# Nanobody substitutions at the surface of a DUF302 protein

A loop aspartate, flanked by an arginine and a proline, marked the nanobody's site on a DUF302 domain-containing protein from Actinomycetes. Every structure and binding effect described here was a computational prediction, not a measurement.

Target sequence: MNLRTRHLQVFGVIDHAAAARTAGLTMLFETVIVFGNPAVGTALMLADPRIGYDLPMRMLVRALPTGGSEIVYRDPMTLASEYDLADVVPVLEKLSSLLLDIADGIR

Starting nanobody: QVQLQESGGGLVQPGGSLRLSCAASGFPLSDLNMRWYRQAPGEEREFVAFIDPNGDYINYADSVKGRFTISRDNGKNTLYLQMNSLKPEDTAVYFCVAMSILGSFSWGQGTQVTVSS

Co-folded model of the target and the binder:
Amino acid sequence: MNLRTRHLQVFGVIDHAAAARTAGLTMLFETVIVFGNPAVGTALMLADPRIGYDLPMRMLVRALPTGGSEIVYRDPMTLASEYDLADVVPVLEKLSSLLLDIADGIR
Amino acid sequence: QVQLQESGGGLVQPGGSLRLSCAASGFPLSDLNMRWYRQAPGEEREFVAFIDPNGDYINYADSVKGRFTISRDNGKNTLYLQMNSLKPEDTAVYFCVAMSILGSFSWGQGTQVTVSS
């Protein structure tokens, strides 16, 4: 995943399989990457402060039982219908295109 | 899994019009965010237009605003791009893209649009 070459910072990693092991349980690899660009996130939160609930962006990477992996993420453009973001829609478009490129490159 | 097939491309003179269609099968478009992208030879893919499932939210790249119109007919499971006042710089392969609100996306195979005298 080329997050750093696209000027995205990783804020956190949630390793669900590792957490399951500390509870004595087993599951397939499933990891959430929490990432974003603080300048972009700030621009969105200045437009509608409540969007901070849905930021930063997250991507799920999980193993498939059949082998291989799957990437799951929320299309950032759905946020335009949930928050008052009219003045920053171009920012969401760019973020959506960037995430699509990242996900497509992994496939 | 949704499969997408674009059509309607071709050769057109500057100032002309084309209407692209993107027919979907395997999944209803009514649940999907839909986009058009384009790619000229040697260039990165460029966003063109976006439409949400109900057509309530629509957005365009600045380069095509006022000339292109995205629309959808969920009953026919088809996405459209009406392209007017075409310019040589609109020459590209045009792709439709379907994306579920959570997770999956599918690209069409592309249709060539060539704007030349």

Numbering is sequential along each chain rather than by an antibody scheme, and residues belong to the nanobody unless labelled as the target's.

At the start, N33 and R35 of CDR1 engaged that aspartate, target D75. CDR2 covered target M77, CDR3 ran along target V72 to D75, and framework residues met the target helix bearing E93, L100 and D104.

## S100V, G103K and F105L

With S100V, G103K and F105L applied to CDR3, predicted binding fell far below that of the starting design. G103 had formed a backbone hydrogen bond with target Y73, and F105 had rested on the helix around target L100. The candidate could not be placed reliably, leaving the cause unresolved.

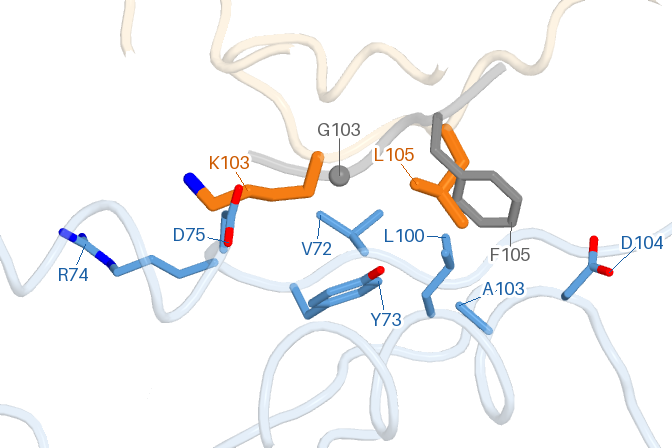
F105L and G103K are shown near target Y73 and L100, with old side chains gray, new ones orange and target residues blue. Each close-up shows one of several predicted models, with close polar atoms joined by dashes; some don't hold up in repeat predictions, and the text doesn't count them.

## S104P

On taking S104P in CDR3, the nanobody was expected to engage the target less well. Serine had made no stable contact, and proline only grazed target E70. Proline may have constrained the loop unfavorably in this sequence context.

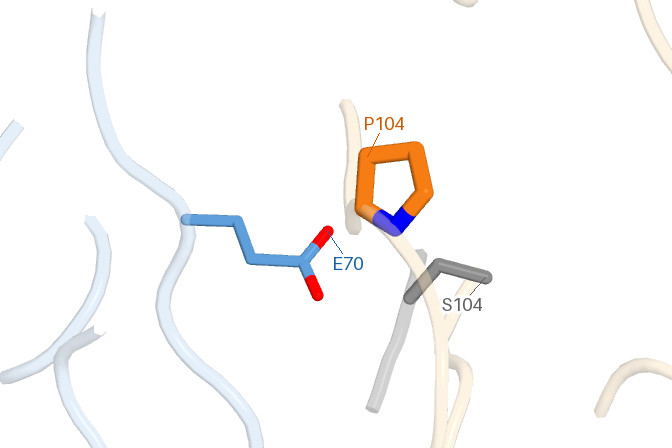
S104P is shown beside target E70.

## R35L, F50Y, L102V and F105H

Calculations indicated that R35L, F50Y, L102V and F105H together strongly disfavored complex formation. No dependable pose emerged. Leucine could not reproduce the salt bridge from R35 to target D75, a possible cause, although all three CDRs had changed.

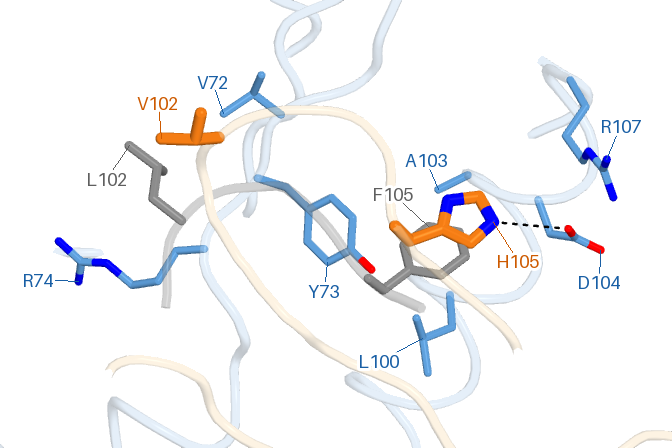
F105H and L102V are shown with target V72, Y73, L100 and D104.

## R35Y, S100T and I101F

The predicted affinity of the R35Y, S100T and I101F candidate was lower than that of the starting design. Y35 hydrogen-bonded to target D75 and S96, while T100 and F101 made little or no contact. A neutral hydroxyl may have been an incomplete replacement for arginine's charge.

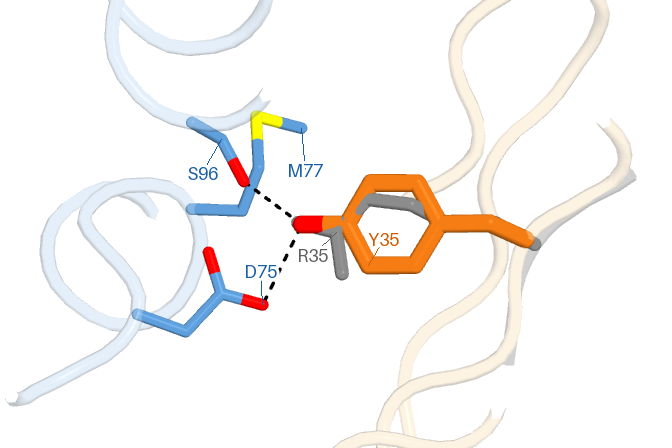
R35Y is shown with target D75, M77 and S96.

## R35K, F50Y, L102F and F105L

Versus the starting design, the R35K, F50Y, L102F and F105L candidate was modelled as a much weaker binder. Lysine retained the positive charge that had paired with target D75, but that did not suffice in this combination. Without a reliable pose, the effects could not be traced.

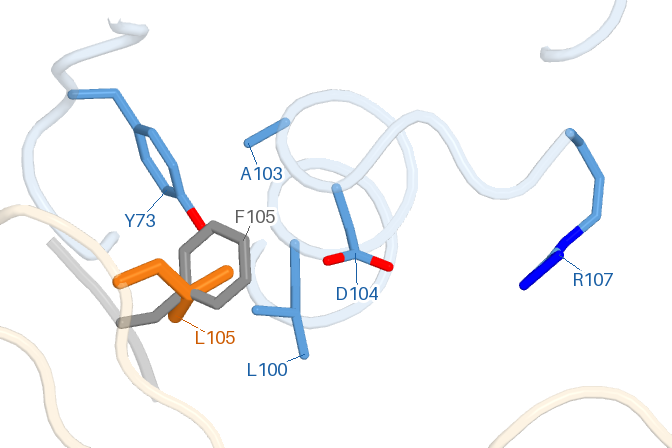
F105L is shown with target L100, A103, D104 and R107.

## F105H

With F105H alone in place, the nanobody was predicted to bind better. This CDR3 histidine stayed against target L100 and gave up phenylalanine's contacts with target A103 and R107, but formed hydrogen bonds to target Y73 and D104. L102 also gained packing against target Y73 and R74. A polar ring apparently suited a spot bordered by a hydroxyl and a carboxylate. This candidate became the best design so far.

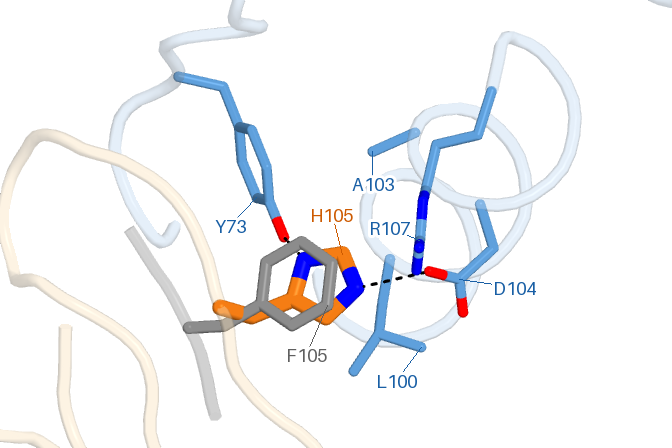
F105H is shown with target Y73, L100 and D104.

## R35I, S100G and L102T

With R35I, S100G and L102T added, computed binding was greatly reduced. In the F105H design, R35 had formed salt bridges with target D75 and E93, and L102 had covered target V72 to R74. The candidate had no convincing placement, possibly because both the charge and the hydrophobic cover were removed.

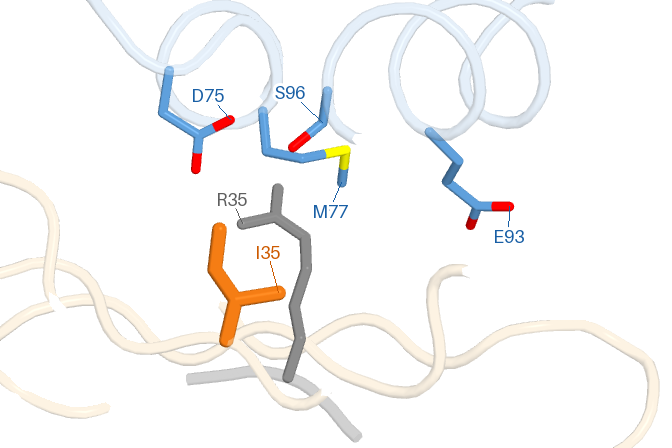
R35I is shown with target D75, E93 and S96.

## R35H, Y57T, S100G and G103K

Taking on R35H, Y57T, S100G and G103K was predicted to impair engagement. H35 offered a hydrogen bond to target D75 in place of arginine's salt bridges, T57 no longer reached target M77, and K103 lost the backbone bond to target Y73. The backbone bond to target D75 moved from I101 to G100. Any of the losses could have contributed.

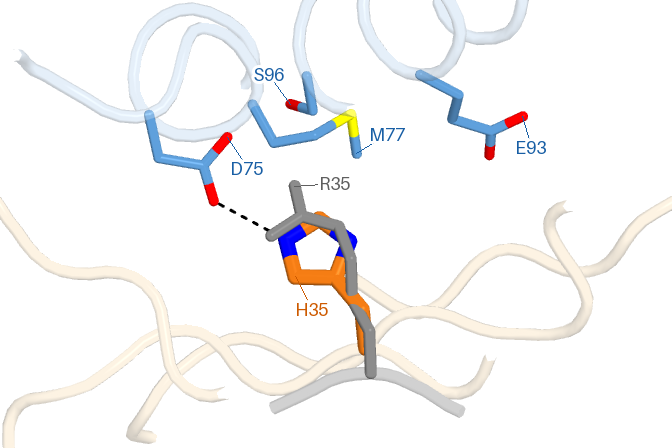
R35H is shown with target D75, E93 and S96.

## M99L, I101K and L102F

Calculations showed M99L, I101K and L102F strongly disfavoring the complex. L99 lost contact with target L100, K101 lost the backbone bond to target D75, and F102 only brushed the surface leucine had covered. The hydrogen bonds from G103 and H105 to target Y73 also disappeared, suggesting that CDR3 had loosened.

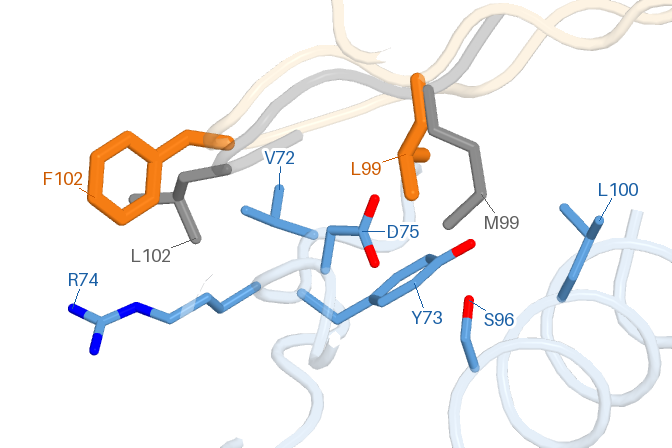
M99L and L102F are shown with target V72, Y73, D75 and L100.

## I101V, G103A and S104N

The modelled affinity of the I101V, G103A and S104N candidate was lower than that of the best design so far. A103 kept the backbone bond to target Y73, and N104 remained peripheral. V101 lost the backbone bond to target D75 and the packing on target T78, which may explain the decline.

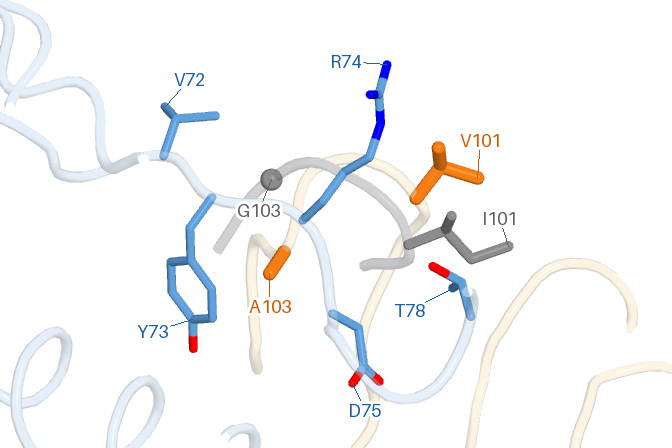
I101V and G103A are shown with target Y73, D75 and T78.

## R35K, F50I and N59K

Against the best design so far, the R35K, F50I and N59K candidate was predicted to be far weaker. Its pose was uncertain. Lysine lacks arginine's broad hydrogen-bonding group, and isoleucine removed the CDR2 ring that had lain against target M77, so either might have mattered.

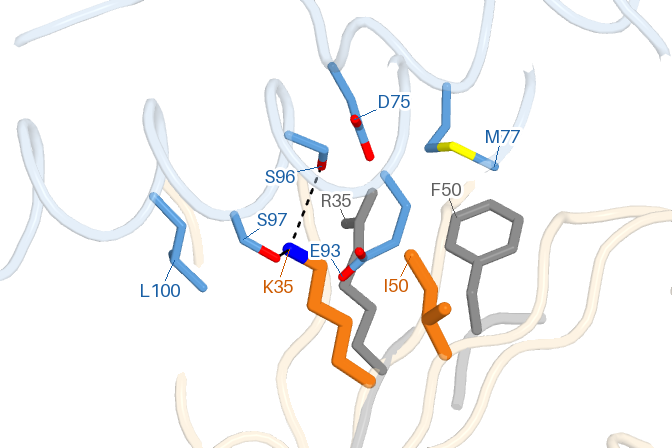
R35K and F50I are shown with target D75, M77 and E93.

## M99H

With M99H in CDR3, the nanobody was expected to bind about equally well. Histidine added hydrogen bonds to target D75 and the backbone of target Y73. However, methionine's contact with target L100 was lost, as was the salt bridge from R35 to target E93. Gains and losses seemingly cancelled, and the substitution was not adopted.

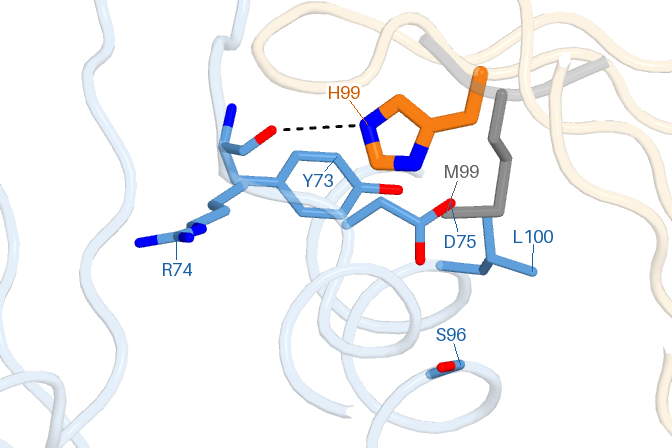
M99H is shown with target Y73, D75 and L100.

## I101M

With I101M applied, predicted binding was essentially maintained. Methionine reproduced isoleucine's backbone bond to target D75 and its packing on target T78, consistent with an even exchange of hydrophobic side chains. The F105H design remained the best so far.

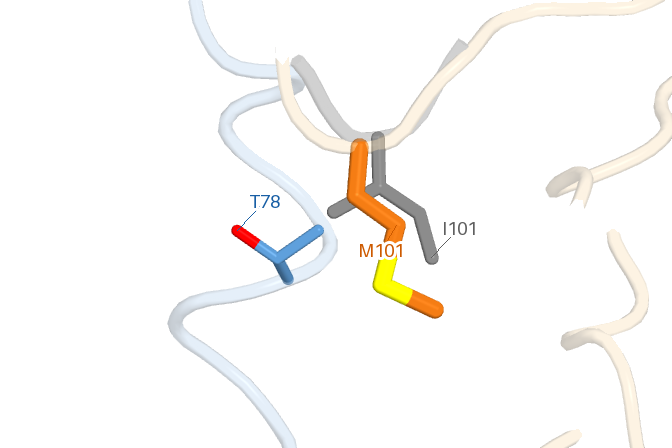
I101M is shown beside target T78.

## R35M, F50Y and Y57F

On taking R35M, F50Y and Y57F, the nanobody was expected to engage the target far less well. Y50 gained a hydrogen bond to target D75, and F57 lay against target M77, A80 and V89. Uncharged M35 lost the salt bridges to target D75 and E93, which probably outweighed those CDR2 gains.

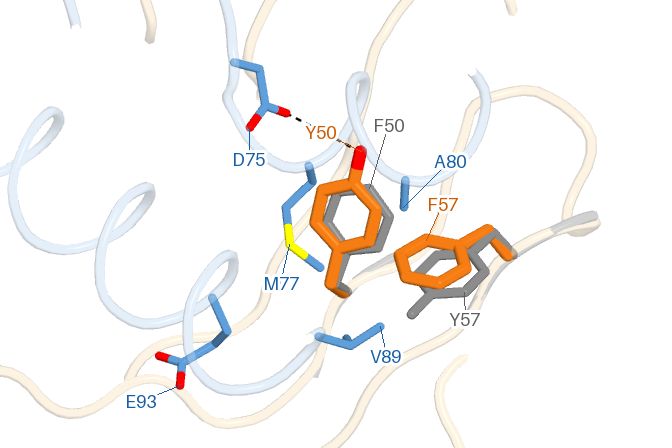
Y57F and F50Y are shown with target D75, M77, A80 and V89.

## M99H, I101A and S104P

Calculations indicated that M99H, I101A and S104P together favored complex formation. H99 again hydrogen-bonded to target Y73 and D75, and this time R35 kept its salt bridge to target E93. A101 preserved the backbone bond to target D75, P104 skimmed the target strand from E70 to V72, and H105 gained packing on target Y73.

M99H alone had been neutral and S104P unfavorable in the starting design, so the gain may have come from I101A or from a combined effect on loop shape. All three were carried forward.

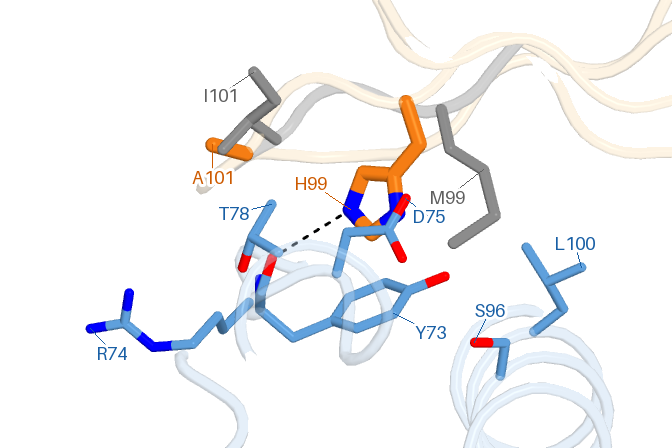
M99H and I101A are shown with target Y73, D75 and T78.

## H99L, A101P, L102F and P104F

The computed affinity of the H99L, A101P, L102F and P104F candidate was far below that of the best design so far. L99 could not make histidine's hydrogen bonds, and P101, lacking an amide hydrogen, lost the backbone bond to target D75. F102 lay only against target R74, F104 found no stable partner, and H105 lost its hold on target Y73. The polar attachment of CDR3 appeared to have eroded.

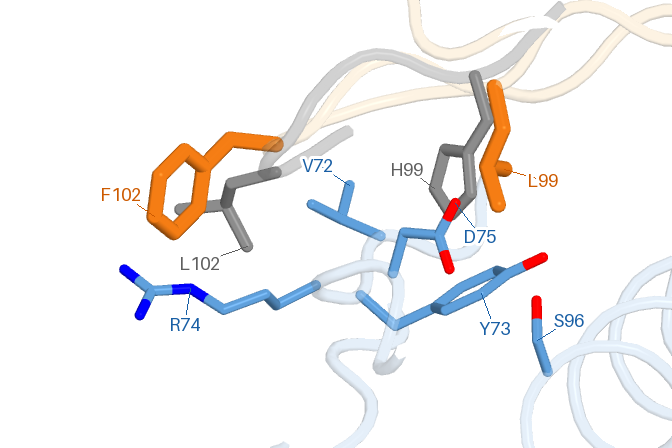
H99L and L102F are shown with target Y73, R74 and D75.

## N33H

Versus the best design so far, the N33H candidate was predicted to be a comparable binder. In CDR1, histidine exchanged a hydrogen bond to target D75 for packing on target D75 and M77. R35 lost its salt bridge to target D75, and Y37 left target S97, but new contacts from R35 to target S96, S97 and L100 may have compensated. N33 was retained.

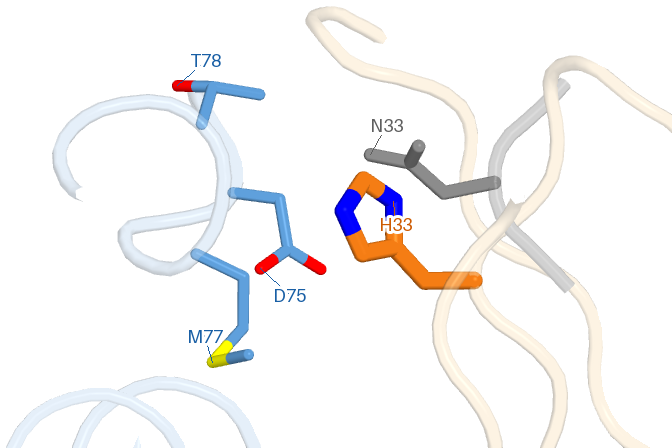
N33H is shown with target D75, M77 and T78.

## N33Y, R35V and Y57F

With N33Y, R35V and Y57F in place, the nanobody was predicted to bind much worse. Both CDR1 side chains that had bonded to target D75 were replaced, one by a bulky ring and one by a short hydrocarbon. This was a plausible cause, though no trustworthy pose was available to support it.

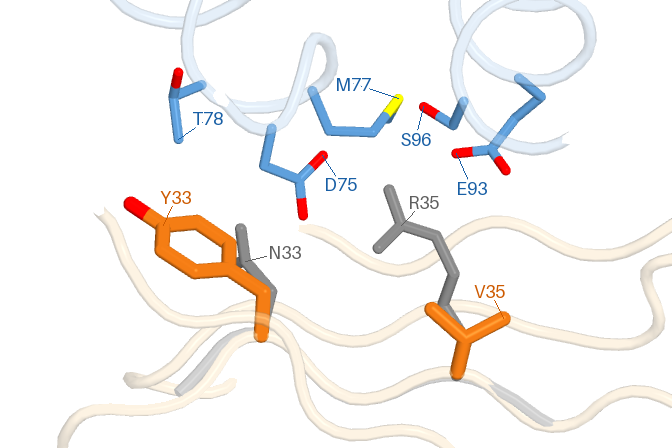
R35V and N33Y are shown laid onto the earlier design's pose, near target D75, M77 and E93.

## L29F, D56S, Y57L and S100P

With L29F, D56S, Y57L and S100P applied, predicted binding was enhanced. In CDR2, L57 kept tyrosine's contact with target M77, while N59 took over packing on target V89. F29 and S56 made no stable contact, and P100 only grazed target D75. The contacts did not explain the gain, which might have reflected loop conformation. All four substitutions were kept.

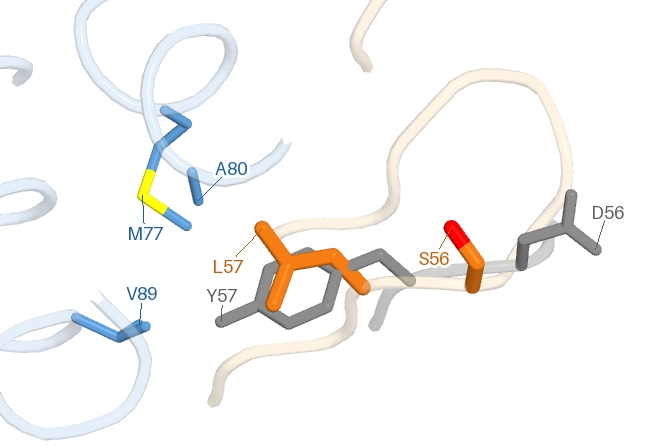
Y57L and D56S are shown with target M77, A80 and V89.

## The resulting design

The overall best design carried L29F, D56S, Y57L, M99H, S100P, I101A, S104P and F105H. It was predicted to bind far better than the starting nanobody, with a confidently modelled interface.

Final sequence: QVQLQESGGGLVQPGGSLRLSCAASGFPFSDLNMRWYRQAPGEEREFVAFIDPNGSLINYADSVKGRFTISRDNGKNTLYLQMNSLKPEDTAVYFCVAHPALGPHSWGQGTQVTVSS

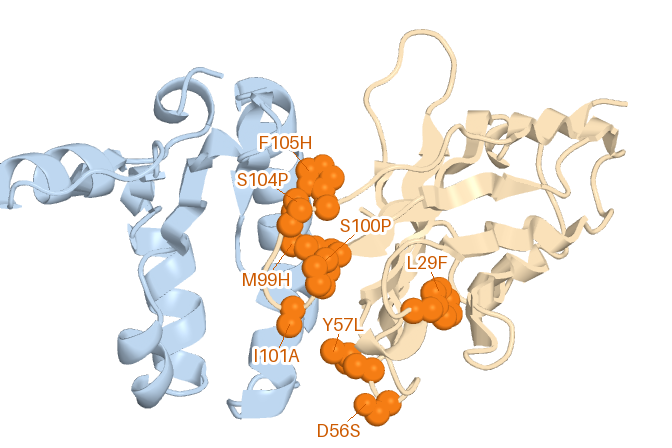
The final complex is shown with the target pale blue, the nanobody pale orange and the substituted side chains as orange spheres.

## What the predictions favored

Around target Y73 and D75, the predictions favored polar partners: arginine at 35, asparagine or histidine at 33, and histidine at 105, which also reached target D104. F105H was the only substitution that helped on its own, while histidine at 99 featured in a gain only in combination. The CDR3 backbone bonded to the same target loop at 101, where isoleucine, methionine or alanine served, and at G103, with L102 packed between them.

Hydrophobic F50 and L57 covered target M77. Framework Y37 and W107 met target L100, F47 met target E93, and R45 paired with target D101 and D104, although these framework positions were never varied.

The predictions argued against replacing R35 or L102, or disrupting the CDR3 backbone bonds. Every candidate that did so fared worse, though always with other substitutions present.